Our target was YciE, a ferritin-like metal-binding protein from Rhodothermales. The site was a mostly helical surface with a few loop residues, where small and hydrophobic side chains lay among charged ones.

Here is the target sequence: MDRTSILNDYVTDMSAVEAHILAAVERQLASDDTARYPEAVSALTDLQSTLTKHVTALEAYNERTDGGGVKEALKEAVAGALGVAAGFYDQLRPTDKVSRMIRDAYTATSLAAISYHMLYTTALALKADDLAALALGNLSDLTDRIGQLSETVCTVVAAELTDEDKTIDPTAGADAVRATQAAWATMEETS

And here is the nanobody we started from: QVQLVESGGGSVQAGGSLRLSCAASGVTFRIYNMGWFRQAPGKQREFVAAIRWSTGSTYYADSVKGRFTITRDNAKNTMYLQMDSLKPEDTAVYYCNALIQITEYSSKLYWGQGTQVTVSS

Predicted structure:
């Protein structure tokens, strides 16, 4: 497999990963339960927009590099270079616990993020500078969404407990967000 | 700068009706969702109704289904809440919110200042 074919297979697989996550996020947004939690709608809408941007950009890359001429083969490509099992996406079904939807979106987006580390490294190794730049930009977008989802789950858990008529500490959600932000900031300081 | 302005609150007898409005101004991109929440004295804030802006799909808390109707006017960036068959337990401050696109790829959640609804028995 030549250098261009390896990179286009990777891009095809990455596009498939993000397209599957996008479809799952769209189902989560359509859930009646999600509409009750504005912060969940916000995070999932931003994730939807991000994934749409990425799928569009990855498909445009393949078209520019003549990778799109094999679209029939692409329909059959599942978990190729990235090795993602089809059953993983079945876990992304909407649930009546919106905090679990946020957890599942976090997990799927984290899979996409680590897959971009793989694509970025491959593009660097093969001297594909424009693909490396694309992969790094898309990775950066996903890390922003992952951070947002990690904060959102705190807010949603507190809101769900309130809706279940539990007497809770009214600052717990905000306190958990601050603790989460501090944990992420510590990681940035050590790099 | 995005602002949300609620109006239409007031006092009414049980069985009466009120219509709340929430107008969004300063919107450069699109509105994704708008909704109503309420908070009674000594109680936690609770969901009332929401509308997805692109489709017009509506969502209601069980306590208000069949009595409240959420609608939108896309041209005015305004959401309405028609409240019929009002009960004393509907007494609360009603807040609107809106999820609004602020860049091509990001959004922000805005809250209004609230409007008082009082239902006398």
């Amino acid at each position: 497999m030549d250098r261009t074919s390896i990179l286009n297979d990777y891009v095809t697989d990455m596009s498939a990963v993000e397209a599957h996550i996008l479809a799952a996020v769209e189902r989560q947004l359509a859930s009646d339960d999600t509409a009750r939690y504005p912060e969940a709608v916000s995070a999932l809408t931003d994730l939807q927009s991000t994934l749409t941007k990425h799928v569009t950009a990855l498909e445009a890359y393949n078209e520019r590099t003549d990778g799109g001429g094999v679209k029939e083969a692409l329909k059959e490509a599942v978990a190729g270079a990235l090795g993602v099992a089809a059953g993983f996406y079945d876990q992304l079904r909407p649930t009546d616990k919106v905090s679990r939807m946020i957890r599942d979106a976090y997990t799927a987006t984290s899979l996409a993020a680590i897959s971009y580390h793989m694509l970025y490294t491959t593009a660097l190794a093969l001297k594909a500078d424009d693909l490396a730049a694309l992969a790094l930009g898309n990775l950066s977008d996903l890390t922003d969404r992952i951070g947002q989802l990690s904060e959102t789950v705190c807010t949603v858990v507190a809101a769900e407990l309130t809706d279940e008529d539990k007497t809770i500490d009214p600052t717990a959600g905000a306190d958990a967000v601050r603790a989460t932000q501090a944990a992420w900031a510590t990681m940035e300081e050590t790099s | 700068q995005v602002q949300l302005v609620e109006s239409g609150g007031g006092s009414v007898q049980a069985g009466g009706s009120l219509r709340l409005s929430c107008a969004a101004s300063g919107v450069t991109f699109r509105i994704y969702n708008m909704g109503w929440f309420r908070q009674a004295p000594g109680k936690q804030r609770e969901f009332v109704a929401a509308i997805r802006w692109s489709t017009g799909s509506t969502y209601y808390a069980d306590s208000v289904k069949g009595r409240f109707t959420i609608t939108r006017d896309n041209a005015k960036n305004t959401m309405y809440l028609q409240m019929d068959s009002l009960k004393p337990e509907d007494t609360a401050v009603y807040y609107c919110n809106a999820l609004i696109q602020i860049t091509e790829y990001s959004s922000k959640l805005y809250w209004g200042q609230g409007t008082q609804v009082t239902v006398s028995s």

Residues are numbered sequentially along each chain, with no antibody numbering scheme. Every structure and every change in binding came from computation, and none from a measurement. Each candidate was built on, and compared with, the best design up to that point, which I'll call the baseline.

## Candidate 1: L99P/L109A

We began with L99P/L109A in CDR3, which ranked far worse than the starting design. The binder's Leu99 had rested against target Val41, Ser42 and Thr45, and its Leu109 against target Pro38 and Glu39. With both replaced, the model found no reliable binding arrangement. Lost hydrophobic surface or proline's backbone constraint could have been responsible, but we couldn't separate the two substitutions.

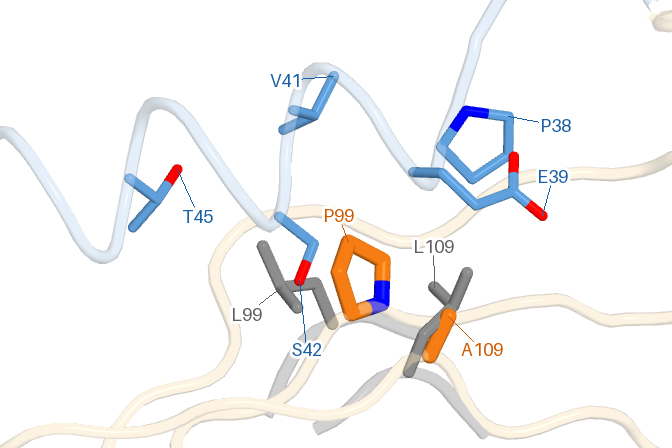
L99P/L109A is laid onto the baseline pose near target Pro38, Val41 and Thr45, with old side chains gray, new ones orange and target residues blue. The close-ups each come from a single predicted structure, whose polar contacts are dashed; only those that persist from model to model count as bonds in the text.

## Candidate 2: S107T

S107T, also in CDR3, was predicted to destabilize the complex severely. The binder's Ser107 had hydrogen-bonded to target Asp46 through both side chain and backbone, whereas the variant couldn't be placed with any certainty. Notice that threonine keeps the hydroxyl. Its extra methyl group may have crowded the site or altered the loop's preferred shape.

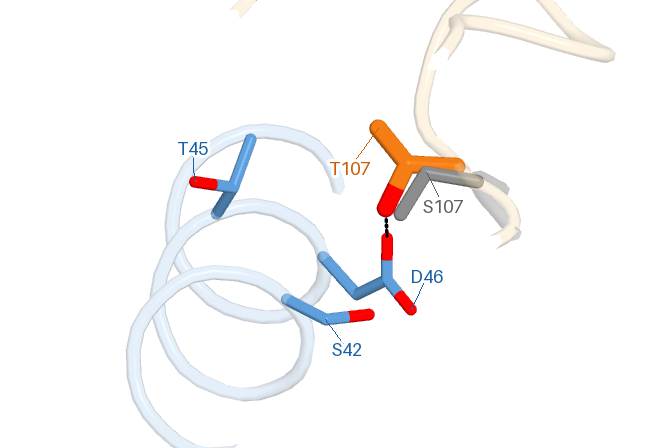
S107T is shown beside target Ser42, Thr45 and Asp46.

## Candidate 3: N97V

With N97V, at the base of CDR3, predicted affinity was much lower. The binder's Asn97 had only grazed target Pro38, yet valine left the whole docking uncertain. So faint a contact didn't explain so large a loss.

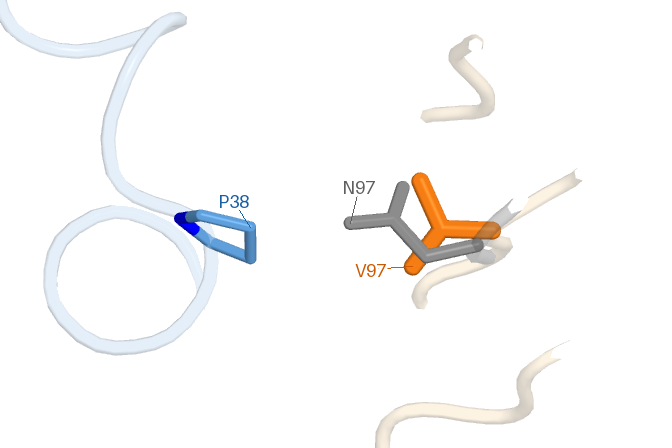
N97V is shown next to target Pro38.

## Candidate 4: N97E/Y105L

The CDR3 pair N97E/Y105L made the nanobody far less likely to bind, by the model. In the baseline, binder Asn97 had brushed target Pro38, and binder Tyr105 had leaned on target Lys53. The variant offered no trustworthy contacts to compare, so the cost could have come from the new charge, the missing ring or both.

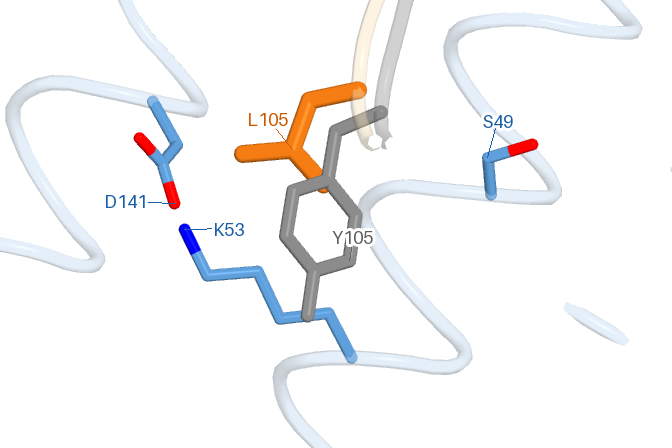
Y105L is laid onto the baseline pose near target Ser49, Lys53 and Asp141.

## Candidate 5: N33K

Moving to CDR1, we had N33K, and the modelled interaction got much weaker. The binder's Asn33 had sat against target Val41, but with lysine no clear arrangement emerged. One plausible reading was that a long, charged side chain fitted poorly beside valine, which offers nothing to compensate a charge for losing its water.

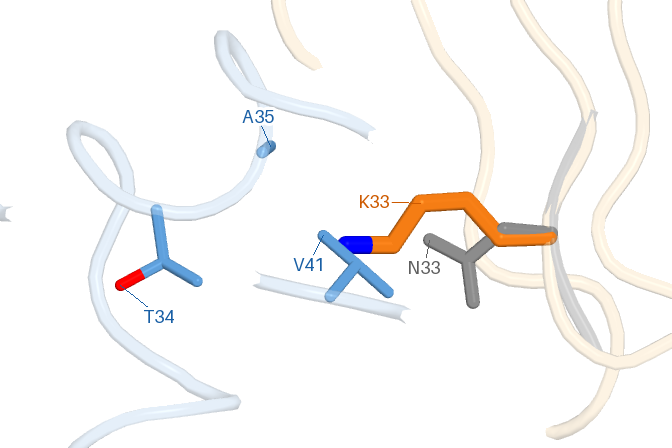
N33K is overlaid on the baseline pose beside target Thr34, Ala35 and Val41.

## Candidate 6: Y105D/S107I

Back in CDR3, Y105D/S107I ranked much worse. The binder's Tyr105 had touched target Lys53, and its Ser107 had bonded to target Asp46; now the model couldn't settle on a complex. Isoleucine lacks a hydroxyl and branches near the backbone, as threonine does. That made it a reasonable suspect, although the aspartate might also have contributed.

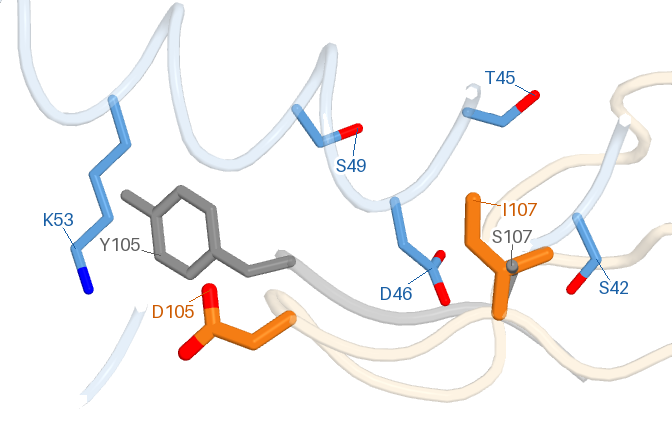
Y105D/S107I is laid onto the baseline pose near target Asp46, Ser49 and Lys53.

## Candidate 7: S107I/L109D

Another CDR3 pair, S107I/L109D, was predicted to destabilize the complex greatly. It removed the binder hydroxyl that had bonded to target Asp46 and put an acid where leucine had covered target Pro38 and Glu39. No dependable structure resulted, and either substitution might have been enough.

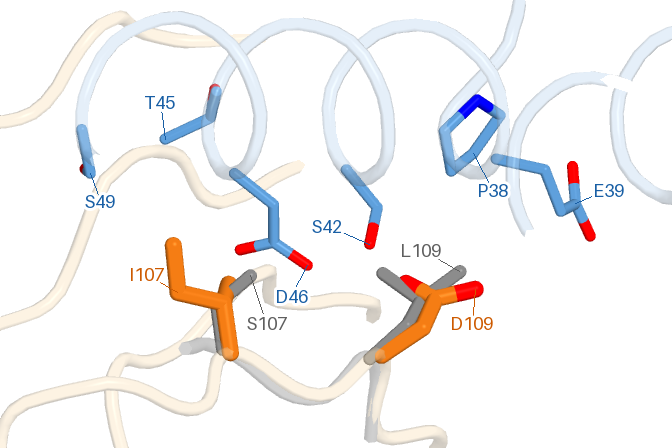
S107I/L109D is overlaid on the baseline pose near target Pro38, Glu39 and Asp46.

## Candidate 8: N33G/Y59S

N33G/Y59S changed CDR1 and CDR2 together, and predicted affinity was lower. The binder's Asn33 had contacted target Val41, while its Tyr59 had lain over target Asp32 and Ala35. With both side chains cut back, the nanobody's placement became doubtful. Lost contact surface was a likely cause, though we couldn't assign it to either position.

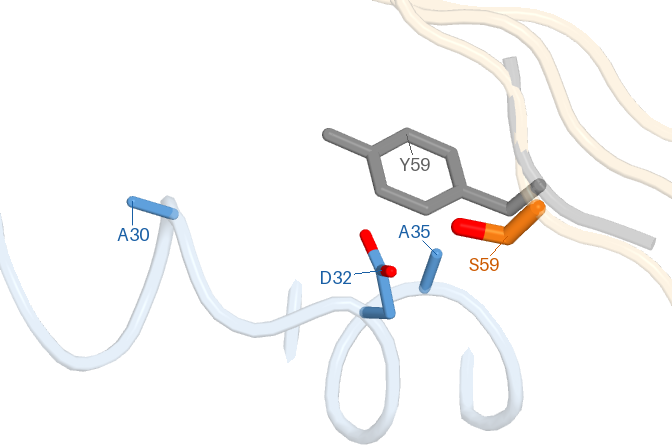
Y59S is shown with target Ala30, Asp32 and Ala35.

## Candidate 9: L109D

Then came L109D alone, which left the modelled interaction far weaker. The binder's Leu109 had nestled against target Pro38 and Glu39, and aspartate gave no convincing replacement for that arrangement. So this CDR3 substitution was damaging even without S107I. Presumably a short carboxylate was a poor partner for the proline ring and was repelled by the glutamate. Our baseline was still the starting design.

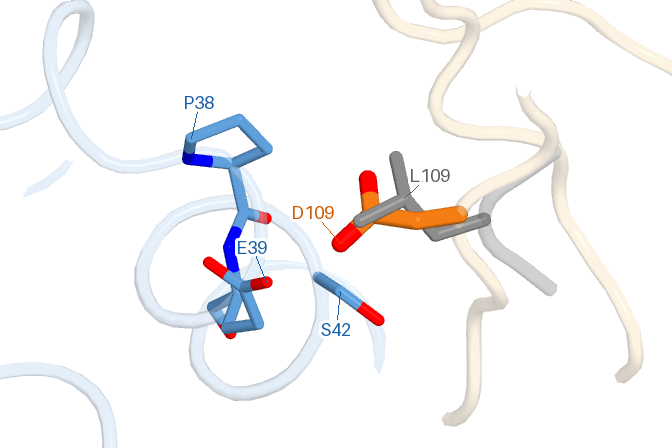
L109D is laid onto the baseline pose beside target Pro38, Glu39 and Ser42.

## Candidate 10: N33Q

With N33Q in CDR1, predicted affinity was much higher, and this became the baseline. Like asparagine, the binder's Gln33 touched target Val41, but it also hydrogen-bonded to the backbone of target Ala35. Elsewhere, binder Leu99 lost its contact with target Thr45.

Why should one methylene group matter so much? Probably it let a neutral amide reach the target's backbone. Lysine had offered length too, but with a charge and a different hydrogen-bonding geometry.

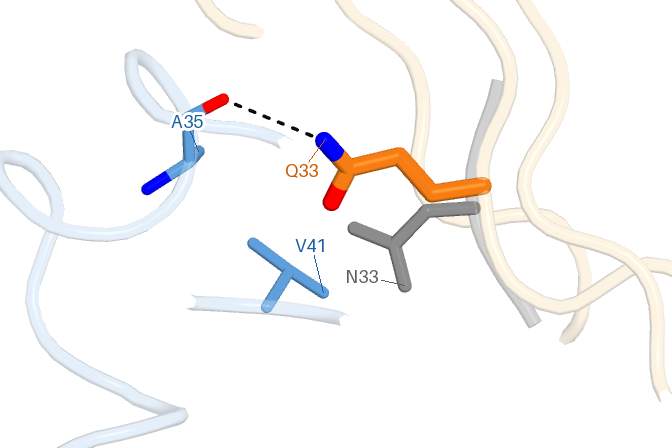
N33Q is shown beside target Ala35 and Val41.

## Candidate 11: S106R

Adding S106R in CDR3 was predicted to stabilize the complex, and it was carried forward with N33Q. The binder's Ser106 had scarcely reached target Asp46, whereas arginine formed a salt bridge with it. The new side chain also lay against target Arg145, bringing two positive charges close. Apparently the salt bridge and added contact outweighed that repulsion.

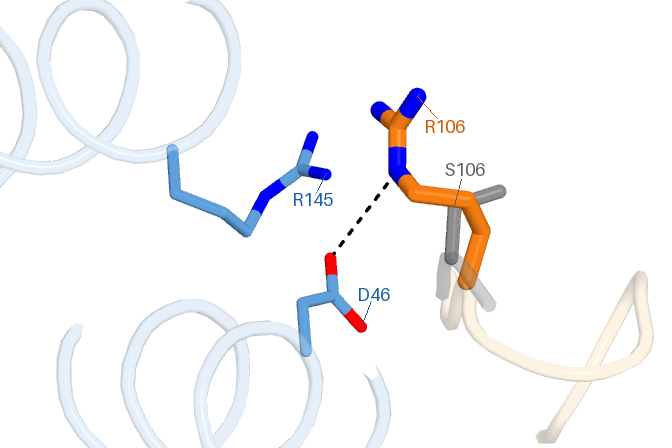
S106R is shown with target Asp46 and Arg145.

## Candidate 12: Y32R

Y32R, in CDR1, ranked worse than this baseline and was dropped. The binder's Tyr32 had rested on target Thr45, and arginine did too, so the contacts didn't account for the difference. Perhaps a rigid, neutral ring suited that spot better than a flexible, charged chain.

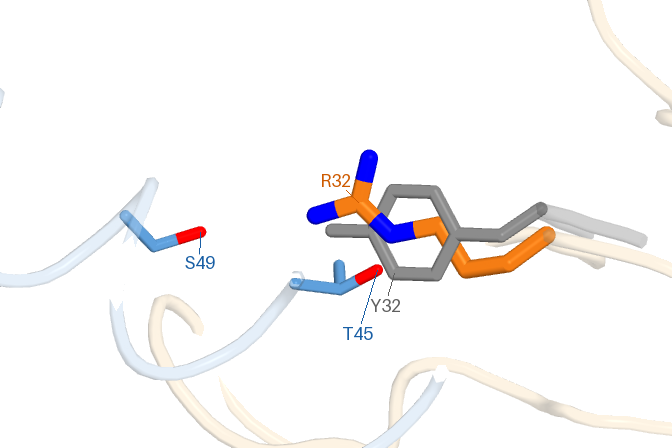
Y32R is shown near target Thr45 and Ser49.

## Candidate 13: Y105S

Y105S, in CDR3, left predicted affinity about the same, and the baseline kept its tyrosine. By now binder Tyr105 touched target Ser49 as well as Lys53, and serine retained only the Ser49 contact. The ring therefore seemed dispensable here. That pointed toward N97E and S107I in the earlier pairs involving this position, though those had different replacements for the tyrosine and a different baseline.

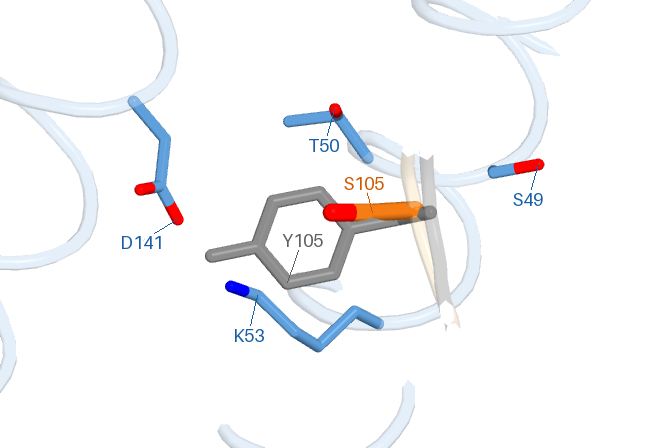
Y105S is shown with target Ser49, Thr50, Lys53 and Asp141.

## Candidate 14: L99Q

L99Q, in CDR3, made binding much less likely, by the model, and wasn't kept. The binder's Gln99 met target Val41 and Ser42, just as leucine had, so no lost partner explained the result. My inference is that burying a polar amide against valine cost hydration without supplying a hydrogen bond in return.

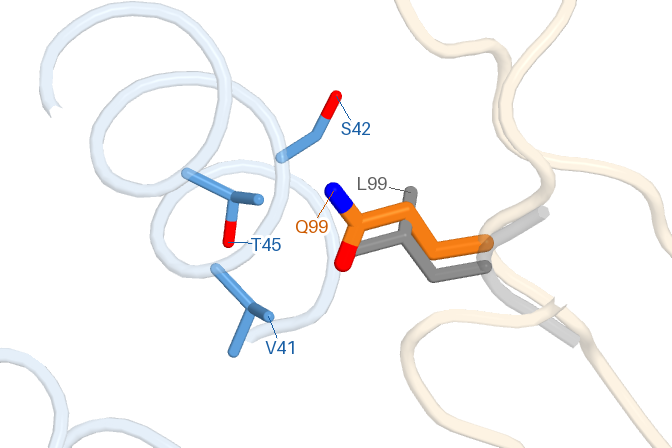
L99Q is shown beside target Val41, Ser42 and Thr45.

## Candidate 15: Q33L/A50L

Q33L/A50L, spanning CDR1 and CDR2, weakened the modelled interaction sharply, and the baseline stood. The binder's Gln33 had bonded to the backbone of target Ala35 and touched both Ala35 and Val41, while binder Ala50 had only skimmed Ala35. The variant had no well-defined placement. Leucine at 33 couldn't make that hydrogen bond, and leucine at 50 may have crowded the same patch, but neither was tried alone.

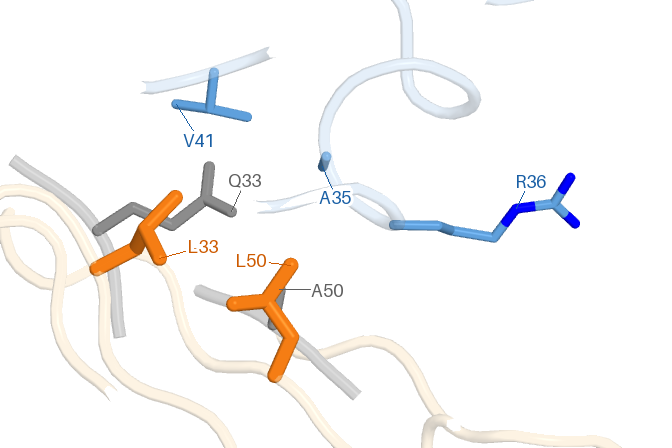
Q33L/A50L is shown with target Ala35, Arg36 and Val41.

## Candidate 16: Y59H/L99V

Y59H/L99V, spanning CDR2 and CDR3, ranked better, and both substitutions were kept. The binder's His59 preserved tyrosine's contacts with target Asp32 and Ala35. Its Val99 still met target Val41 and Ser42, and now touched Pro38 as well. New hydrogen bonds also appeared from binder Gln44 to the backbone of target Lys166, and from binder Ser107 to the backbone of target Ser42. The smaller side chains may have let the surfaces settle together, though neither substitution could be credited separately.

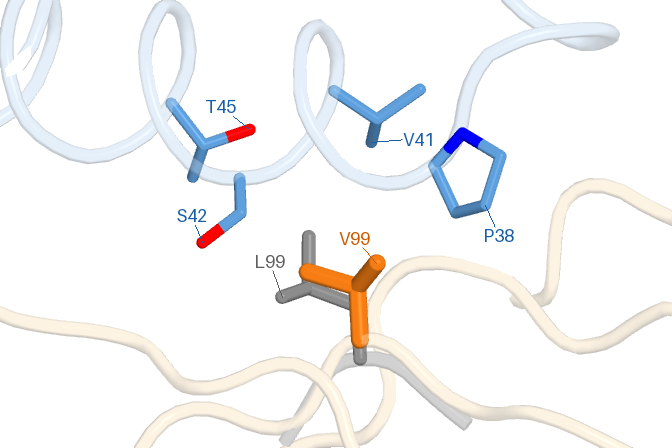
L99V is shown with target Pro38, Val41, Ser42 and Thr45.

## The resulting design and its lessons

The best design overall carried N33Q/Y59H/L99V/S106R and ranked far better than the start, with an interface the model was sure of.

Here is its sequence: QVQLVESGGGSVQAGGSLRLSCAASGVTFRIYQMGWFRQAPGKQREFVAAIRWSTGSTHYADSVKGRFTITRDNAKNTMYLQMDSLKPEDTAVYYCNAVIQITEYRSKLYWGQGTQVTVSS

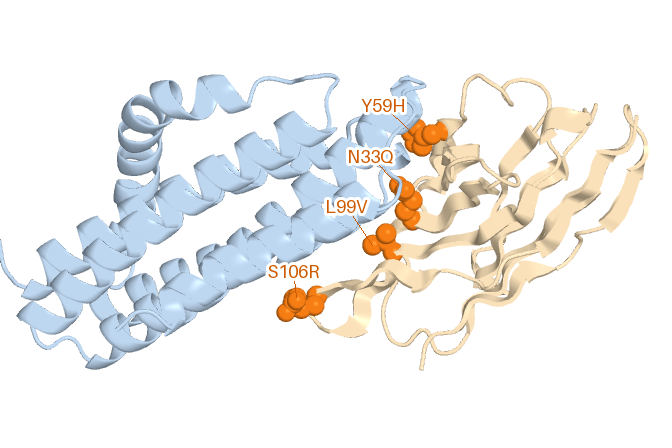
The whole final complex is shown with the target pale blue, the binder pale orange and the side chains that differ from the start as orange spheres.

So what did this target want from a binder? The predictions favored a hydrophobic center flanked by well-placed polar groups. Around target Pro38 and Val41, that meant aliphatic side chains: leucine at binder position 109, and leucine or valine at 99, the valine having arrived together with histidine at 59. To one side, they favored glutamine at binder position 33, reaching the backbone of target Ala35. To the other, they favored binder Arg106 and the small hydroxyl of Ser107, both engaging target Asp46.

On the binder, tyrosine was also preferred to arginine at 32, and asparagine to valine at 97, while 105 accepted either tyrosine or serine. Its framework residues Phe37, Gln44 and Phe47, along with Arg52 in CDR2, contributed contacts but were never varied.

As for what to avoid, the predictions argued against glutamine at binder position 99, aspartate at 109, lysine at 33 and even threonine's extra methyl at 107. They favored keeping the center nonpolar and matching each surrounding polar side chain to its partner in length and shape.